The target was a LytTR family transcriptional regulator from Oenococcus sicerae.

Target sequence: MKIEFQKNLQLADDEISIVVQAAKKTLEVSHLIDYLAKFGQNHADILPIKSDDRILMVRAATIIKVEVGRNSLMVYSTQDNFSVNERLYKFKERFDQDNFIQISKSTMINIDHLLSLEDSFSGTMTAILTGQIKANVSRKYLADLAKRLGL

Starting antibody Fv, numbered sequentially along each chain: VH: EVQLVESGGALVQPGRSLRLSCAASGFTISDYIMHWVRQAPGKGLEWVSGIGGRRPLTGYADSVKGRFTISRDNAKNSLYLQVNSLRAEDTALYYCVKANIEELEGGHRVFVMDYWGQGTLVTVSS VL: DIVMTQFPLSLPVTPGEPASISCRSSQSLVDVDGDNDLDWYLQKPGQSPQLLIYLASHRFSGVPDRFSGSGSGTDFTLKISRVEAEDVGVYYCMQTYRGPTFGQGTRLEIK

Here is the predicted structure of the unmutated complex.
């Protein structure tokens, strides 16, 4: 794959034009185009999250798992874990991005942190995430997860 | 119309191998989770193996793990079960099973084993 | 391995009367959402199994409303409010909490 920079003075200063050239539009080329589109989306995903008496500025890409606890959400990230005093459905509304999916009534994961699925197709599975974090996939949510992963 | 036609069952000696086949029509096999379930003569049902997804993911019952291999050929729209090192307790009618999705109130979706073939008989006897 | 045990193994019934089949699991089938991962099947004589009930209590499409499922945790029941001649066969419970396992079956017969 050859990558080149070309100066184009007709573009705005913050505008990027990408042209993918191939003999055919194969599945590999289509996946590359999808990946490039996702790059533009993730660049601005910093979320202000109220935790106790603070507002944390958290990059969405660092979030691994969000789980309902006793009185709050527990957010697992690549840096620190922290609590959020919100309901899961409200917190979920901040994530209109394709990377996050609910895997049970009480748990949402970032698919970019999904390393493997263990156990059988029997109706439930265990998701293995970054940092050896585990999450249970319930029967009611497995079909949606499988579709999202192309399984 | 969904159809599942199993074949490849035979009378064989212990220690031998067979390849069971399931020809699917009326749907694209790679879009669904597929299973093998067996039933020994006069006995109950036993799940054997499952397969699904692009790569795919596979699963096996402990009783057959290491001896049986599930696979599919998307071009032939067919499911296979390679059954090696056959034992007398593997004697059974082997069903090919298609999973489907049931939609619940609230938009949740659940896999169920809702369509079963007629089965192919494997007999393991000295 | 989750062991599924059915009671009774044989159930003779007079047509028009109710029937009840019990299924017990060796461990809880309640998942993280509070749902019970248990399904019921009927195998009529000479036929392949057919799904009746999923998630312990949800009737599959086309199944008559005389069939109902109940129970939670380790104890589950399939009920037929009025047995008909076409209900003859072997009934199986199957857990889907982990790799699927079936009960040994309950043979329902007309007296």
């Amino acid at each position: 794959m050859k990558i080149e920079f070309q100066k184009n003075l007709q573009l705005a200063d913050d505008e990027i034009s990408i042209v993918v050239q191939a003999a055919k539009k194969t599945l590999e080329v289509s996946h590359l185009i999808d990946y490039l589109a996702k790059f533009g989306q993730n660049h601005a995903d910093i979320l202000p999250i109220k935790s106790d008496d603070r507002i944390l500025m958290v990059r969405a890409a660092t979030i691994i798992k969000v789980e309902v606890g006793r009185n709050s959400l527990m957010v697992y990230s690549t840096q620190d874990n922290f609590s959020v005093n919100e309901r899961l459905y409200k917190f979920k509304e901040r994530f209109d991005q394709d990377n996050f999916i609910q895997i049970s009534k009480s748990t949402m994961i970032n698919i970019d942190h999904l390393l493997s699925l263990e156990d059988s197709f029997s109706g439930t599975m265990t998701a293995i995430l970054t940092g050896q974090i585990k999450a249970n996939v319930s029967r009611k949510y497995l079909a949606d997860l499988a579709k999202r992963l192309g399984l | 119309e969904v159809q599942l036609v199993e074949s490849g069952g035979a009378l064989v000696q212990p220690g031998r191998s067979l390849r069971l086949s399931c020809a699917a029509s009326g749907f694209t096999i790679s879009d669904y989770i597929m299973h093998w379930v067996r039933q020994a003569p006069g006995k109950g049902l036993e799940w054997v193996s499952g397969i699904g997804g692009r790569r795919p993911l596979t699963g096996y019952a402990d009783s057959v793990k290491g001896r049986f291999t599930i696979s599919r050929d998307n071009a032939k729209n067919s499911l296979y079960l390679q059954v090696n090192s056959l034992r007398a307790e593997d004697t059974a009618l082997y069903y090919c099973v298609k999973a489907n999705i049931e939609e619940l109130e609230g938009g949740h979706r659940v896999f169920v084993m809702d369509y079963w073939g007629q089965g192919t008989l494997v007999t393991v006897s000295s | 391995d989750i062991v599924m045990t059915q009671f009774p193994l044989s159930l003779p019934v007079t047509p028009g009367e109710p029937a009840s089949i019990s299924c017990r699991s060796s461990q809880s089938l309640v998942d993280v959402d509070g749902d019970n991962d248990l399904d019921w099947y009927l195998q009529k004589p000479g036929q392949s199994p057919q799904l009746l009930i999923y998630l312990a209590s949800h009737r599959f499409s086309g199944v008559p409303d005389r069939f109902s499922g109940s129970g939670s945790g380790t104890d589950f029941t399939l009920k037929i409010s009025r047995v008909e001649a076409e209900d003859v066969g072997v009934y199986y419970c199957m857990q889907t909490y982990r790799g699927p396992t079936f009960g040994q079956g309950t043979r329902l017969e007309i007296k």

All structures and effects described here were predicted by computation, not measured, and real binding may differ.

## Round 1: Heavy-chain 54, light-chain 96 and 98

Heavy-chain Arg54Lys with light-chain Thr96Val/Arg98Lys was predicted to boost binding. In CDR-L3, Thr96 had hydrogen-bonded to target Arg139. Valine, similar in size but nonpolar, gave up that bond, stayed against Arg139, and added contact with target Gly123 and a main-chain hydrogen bond with target Thr124.

In CDR-H2, Lys54 still touched target Gly150 and gained a main-chain hydrogen bond with it, while light-chain residue 98 only grazed target Ser120 in either form. Better backbone pairing may explain the gain, although no single replacement could be credited. All three were carried forward.

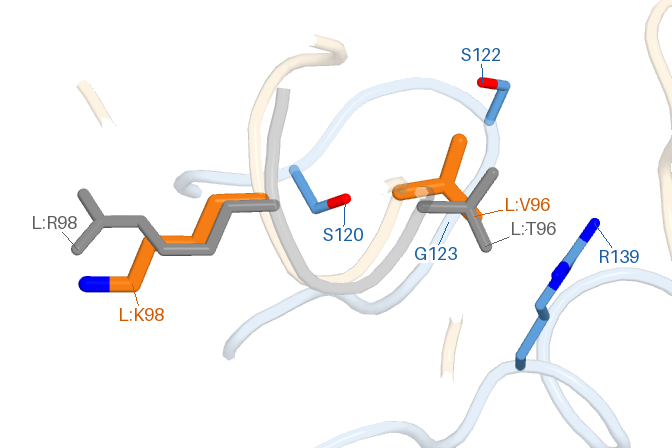
Light-chain Thr96Val/Arg98Lys near target Ser120, Gly123 and Arg139, with old side chains gray, new ones orange and target residues blue. Throughout, dashed lines are the polar contacts of just the one model drawn; some don't hold up in repeat predictions, and the text doesn't count them.

## Round 2: Light-chain 97

Light-chain Tyr97Phe left predicted binding essentially unchanged. This CDR-L3 residue hydrogen-bonded to target Thr124 through its backbone, which phenylalanine could also do, so the tyrosine hydroxyl seemed to contribute little. The best design so far kept Tyr97.

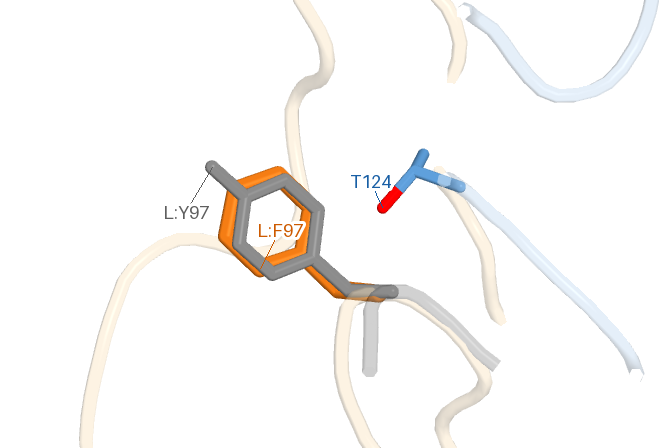
Light-chain Tyr97Phe beside target Thr124.

## Round 3: Heavy-chain 104

With heavy-chain Leu104Trp, predicted binding was reduced. Either side chain at this CDR-H3 position lay against target Lys140, but contacts were lost around the tryptophan: heavy-chain His108 with target Tyr141, heavy-chain Val110 with target Lys140, and light-chain Asp33's packing against target Ser138. The bulky indole probably disturbed its neighbors without finding a new partner. Leucine stayed.

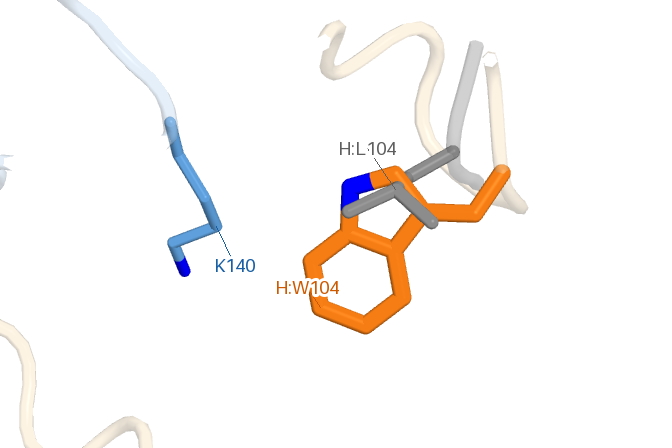
Heavy-chain Leu104Trp next to target Lys140.

## Round 4: Light-chain 37

Light-chain Asp37Asn, in CDR-L1, improved predicted binding. The aspartate had rested against target Arg139 without forming a salt bridge, and asparagine preserved that contact. Light-chain Asp31 now reached target Ser138, light-chain Val96 gained a main-chain hydrogen bond with target Gly123, and heavy-chain Phe111 met target Leu142, though heavy-chain Lys54 lost its packing against target Gly150.

Since light-chain Asp39 already paired with Arg139, removing a spare charge from this acidic loop may have eased repulsion or the cost of shedding water. Asn37 was adopted.

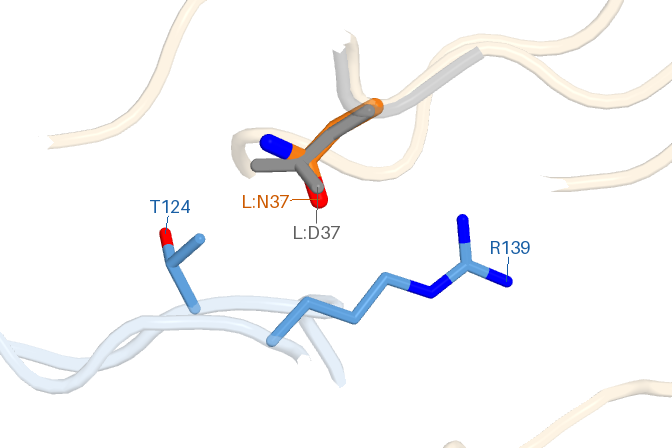
Light-chain Asp37Asn with target Thr124 and Arg139.

## Round 5: Light-chain 55

Light-chain Leu55Gln was predicted to diminish binding. Both residues reached target Arg139 from CDR-L2. Elsewhere, light-chain Asp33 gained contact with target Lys140, while light-chain Asp31 parted from target Ser138. Arginine has a hydrocarbon stem as well as a charged tip, and leucine plausibly suited that stem better than a polar amide did. Leu55 was retained.

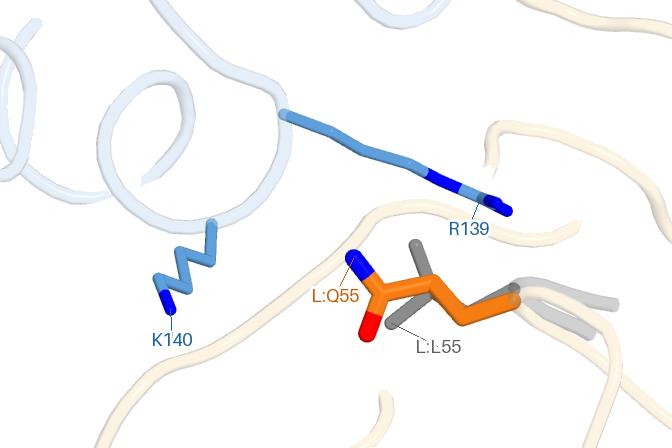
Light-chain Leu55Gln near target Arg139 and Lys140.

## Round 6: Heavy-chain 53, light-chain 99

After heavy-chain Gly53Ala and light-chain Gly99Arg, predicted binding was improved. In CDR-L3, Gly99 had scarcely reached target Ser122. Arg99 hydrogen-bonded to that serine through its own backbone and also bonded to the backbone of target Ser120. In CDR-H2, Ala53 remained at the fringe near target Leu151, much like the glycine.

The new bonds to the target loop made arginine the likelier contributor, but neither replacement was tested alone. Both entered the best design so far.

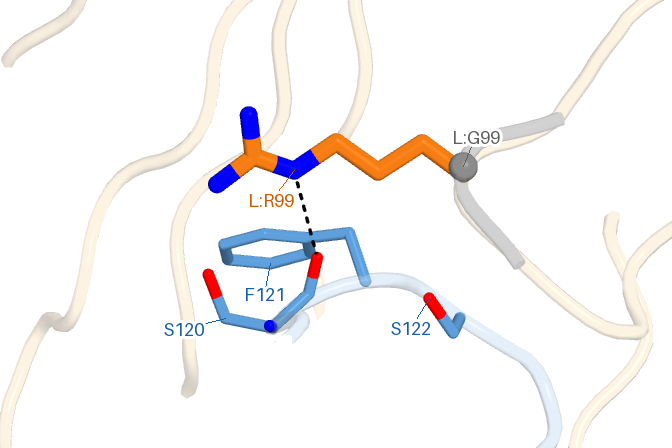
Light-chain Gly99Arg alongside target Ser120, Phe121 and Ser122.

## Round 7: Heavy-chain 50, light-chain 33

Heavy-chain Gly50Asn with light-chain Asp33Val sharply reduced predicted binding. In CDR-L1, Asp33 had nestled among target Ser104, Lys105 and Ser138, hydrogen-bonding to Ser138 and the Lys105 backbone. A valine side chain cannot make such bonds. In CDR-H2, Gly50 had only skimmed target Phe121.

The complex could not be modelled reliably, so the new contacts were unknown. Loss of a polar anchor was a plausible cause, though Asn50 may also have interfered. Neither replacement was kept.

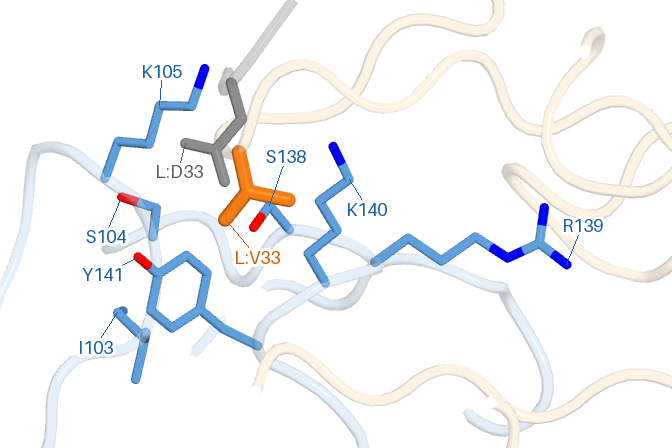
Light-chain Asp33Val laid onto the earlier design's pose, near target Ser104, Lys105 and Ser138.

## Round 8: Light-chain 39 and 97

Light-chain Asp39Tyr/Tyr97Phe was predicted to diminish binding greatly. In CDR-L1, Asp39's salt bridge with target Arg139 vanished, and the tyrosine found no consistent partner. Phe97 lost the backbone bond to target Thr124. The antibody shifted, picking up contacts with target Ser104, Phe121 and Ser122 but losing others, including the salt bridge from heavy-chain Arg109 to target Asp144.

Because Tyr97Phe alone had been neutral in an earlier design, exchanging the arginine's charge partner for a large ring was the probable cause. The pair was discarded.

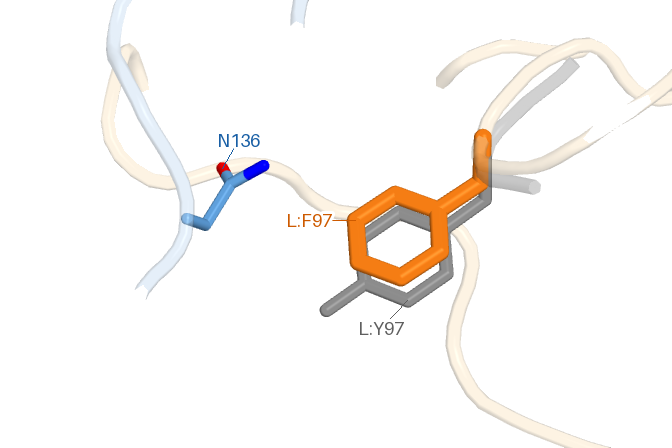
Light-chain Tyr97Phe near target Asn136, with the old binder laid onto the new pose.

## Round 9: Light-chain 31

Light-chain Asp31Gln reduced predicted binding. Glutamine maintained this CDR-L1 position's contacts with target Thr124 and Ser138 and its hydrogen bond to the target Arg139 backbone. However, light-chain Val32, Asp33 and Tyr97 lost their packing against target Asn136, Ser138 and Thr124, respectively. The longer side chain may have held its partners at its neighbors' expense. Asp31 remained.

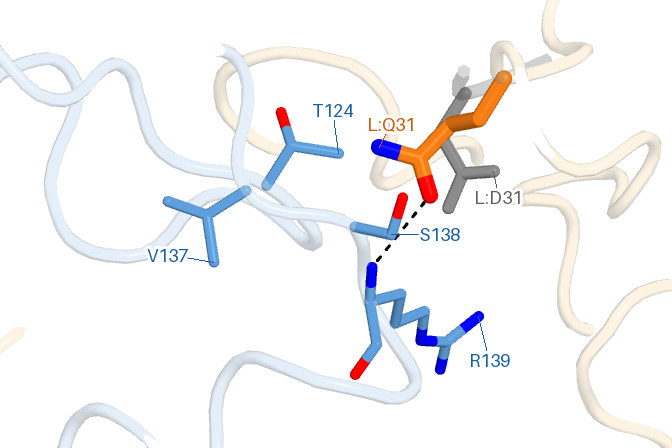
Light-chain Asp31Gln among target Thr124, Ser138 and Arg139.

## Round 10: Heavy-chain 58, light-chain 33

With heavy-chain Thr58Val and light-chain Asp33Lys, predicted binding was severely reduced. Thr58, in CDR-H2, had made only marginal contact with target Ser120 and Phe121. At light-chain position 33, a short hydrogen-bond acceptor became a long, positive donor, presumably a poor match for a site beside target Lys105. No dependable binding arrangement emerged to confirm this, and both replacements were dropped.

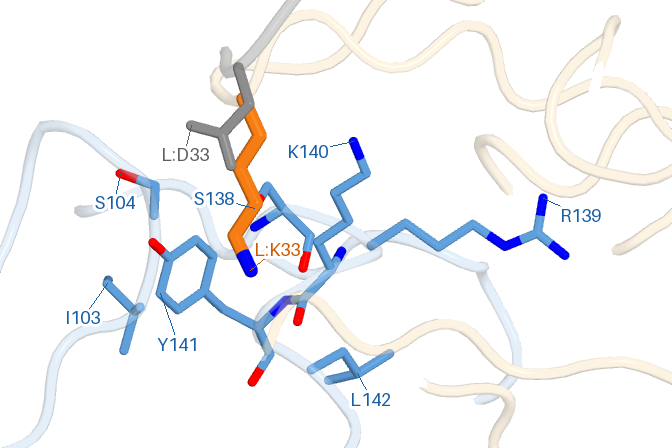
Light-chain Asp33Lys placed on the earlier design's pose, near target Ser104, Ser138 and Lys140.

## Round 11: Light-chain 37 and 98

Light-chain Asn37Tyr/Lys98Arg was predicted to diminish binding by a wide margin. Tyr37 left target Arg139 for target Ser122 and Thr124. Lys98 had by this stage formed a salt bridge with target Asp119, whereas Arg98 lay against target Thr126, close to the like charge of target Lys134.

Despite some new contacts elsewhere, light-chain Asp31 also lost its packing against target Thr124 and Ser138. Excess bulk and poorer charge pairing could both have contributed. Asn37 and Lys98 stayed.

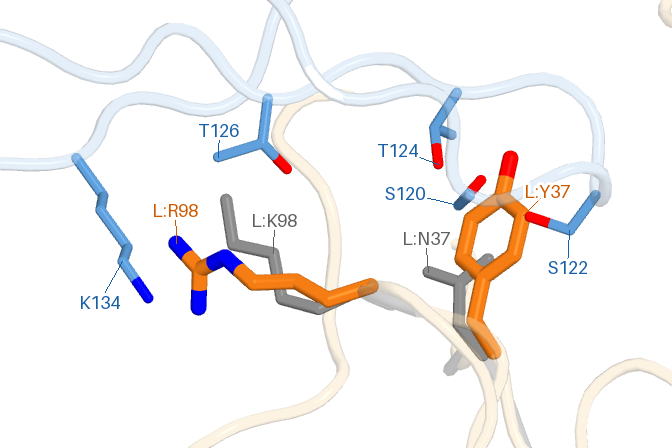
Light-chain Asn37Tyr/Lys98Arg near target Ser122, Thr124, Thr126 and Lys134, with the old binder laid onto the new pose.

## Round 12: Light-chain 35

Light-chain Asp35Ser, in CDR-L1, reduced predicted binding. Aspartate had formed a salt bridge with target Lys140, which the short, neutral serine hardly reached. Backbone hydrogen bonds from light-chain Asp33 to target Lys105 and from light-chain Arg99 to target Ser122 also disappeared. Added heavy-chain contacts with target Phe121 apparently did not compensate, and Asp35 was retained.

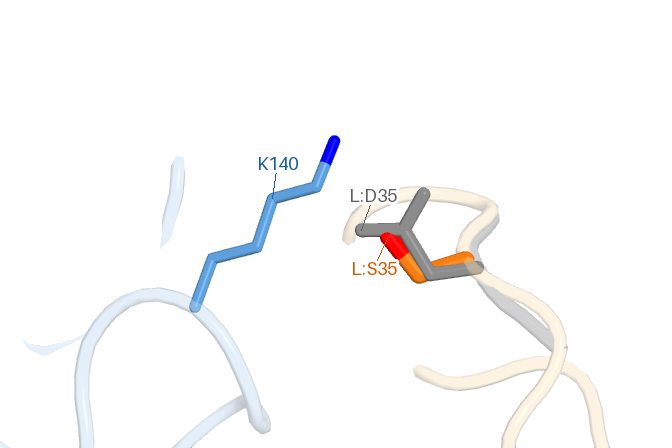
Light-chain Asp35Ser beside target Lys140.

## Round 13: Heavy-chain 50 and 112, light-chain 35

Heavy-chain Gly50Ala/Val112Phe with light-chain Asp35Gly was predicted to diminish binding. Heavy-chain Ala50 and Leu57 settled against target Phe121, but heavy-chain Trp47 lost contact with that ring. In CDR-H3, Val112 had brushed target Arg139, while Phe112 made no lasting contact.

Gly35 forfeited the salt bridge to target Lys140, and light-chain Asp33 again lost its backbone bond to target Lys105. The resemblance to round 12 implicated position 35 without excluding the others. None of the three was kept.

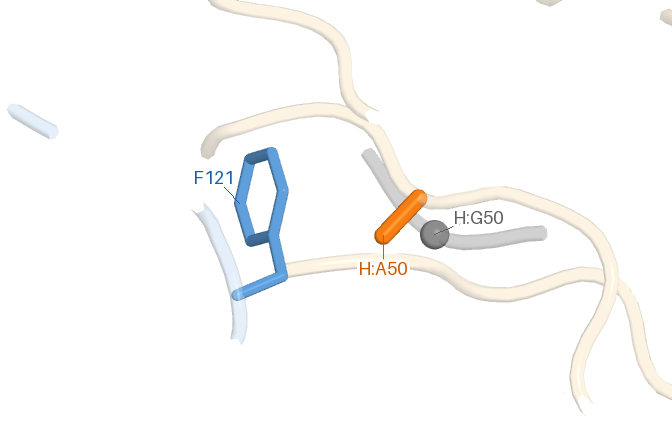
Heavy-chain Gly50Ala next to target Phe121.

## Round 14: Light-chain 33 and 98

Following light-chain Asp33Gln/Lys98Tyr, predicted binding was greatly reduced. The antibody could not be placed on the target with confidence, so only the old contacts offered clues. Glutamine, though polar, was longer and uncharged and may not have reproduced the bonds to target Lys105 and Ser138. Tyrosine could not supply the salt bridge to target Asp119. The best design so far stood.

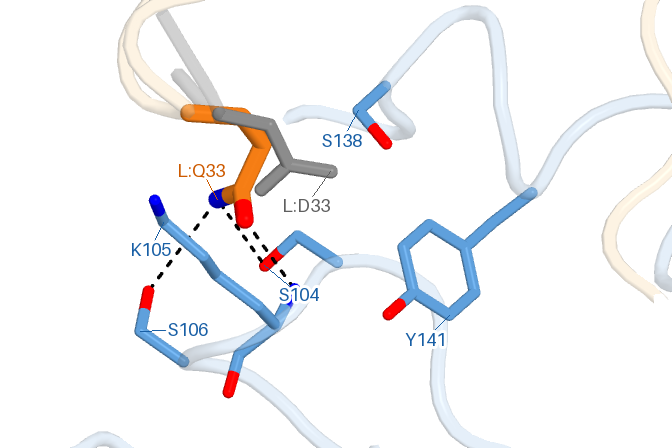
Light-chain Asp33Gln with target Ser104, Lys105, Ser106 and Ser138.

## Round 15: Heavy-chain 52

Heavy-chain Gly52Tyr was predicted to boost binding. This CDR-H2 glycine had only just reached target Phe121. Tyrosine fitted against target Ser120, Phe121 and Leu151 and hydrogen-bonded to the Phe121 backbone. Its ring probably filled vacant space beside a hydrophobic patch while its hydroxyl found a polar partner. The replacement was kept.

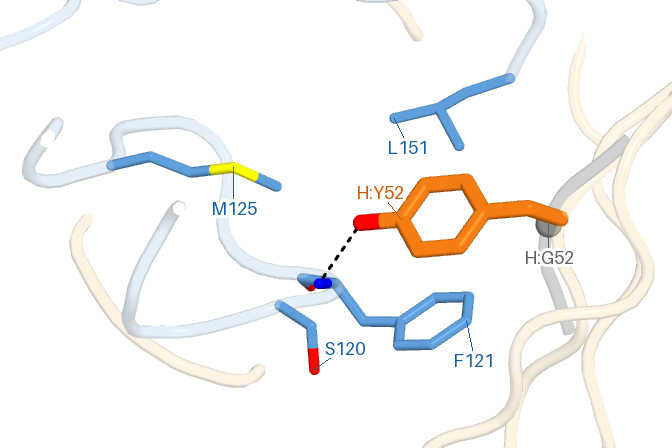
Heavy-chain Gly52Tyr near target Ser120, Phe121 and Leu151, with the old binder laid onto the new pose.

## The final design and what the target favored

The best design overall carried heavy-chain Gly52Tyr/Gly53Ala/Arg54Lys and light-chain Asp37Asn/Thr96Val/Arg98Lys/Gly99Arg. Its predicted binding was greatly improved over the start, and its interface was modelled with confidence.

Final sequences: VH: EVQLVESGGALVQPGRSLRLSCAASGFTISDYIMHWVRQAPGKGLEWVSGIYAKRPLTGYADSVKGRFTISRDNAKNSLYLQVNSLRAEDTALYYCVKANIEELEGGHRVFVMDYWGQGTLVTVSS VL: DIVMTQFPLSLPVTPGEPASISCRSSQSLVDVDGDNNLDWYLQKPGQSPQLLIYLASHRFSGVPDRFSGSGSGTDFTLKISRVEAEDVGVYYCMQVYKRPTFGQGTRLEIK

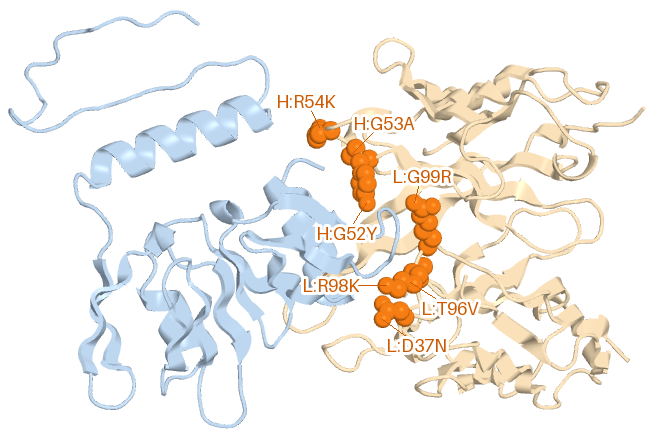
The final complex, with the target pale blue, the antibody pale orange and side chains that differ from the start shown as orange spheres.

Around the target's Arg139 and Lys140, the predictions favored precisely placed acids: light-chain Asp39 and Asp35 for salt bridges, and the short Asp31 and Asp33 for hydrogen bonds nearby. Other neighbors of Arg139 did well uncharged, with asparagine at light-chain 37 and nonpolar residues at light-chain 55 and 96. Heavy-chain Leu104, His108, Val110 and Phe111 covered the same helical region, and heavy-chain Arg109 paired with target Asp144.

Along the target loop from Asp119 to Thr124, the predictions favored tyrosine at heavy-chain 52, joining heavy-chain Ile33 and Trp47 around target Phe121. The preferred design also had backbone hydrogen bonds from light-chain 96, 97 and 99, and light-chain Lys98 opposite target Asp119.

The predictions argued against extra bulk at heavy-chain 104, glutamine at light-chain 31 or 55, and loss of the acid at light-chain 35. The largest predicted losses came from designs that replaced light-chain Asp33 or Asp39 or put tyrosine at light-chain 37, although each also carried a second replacement.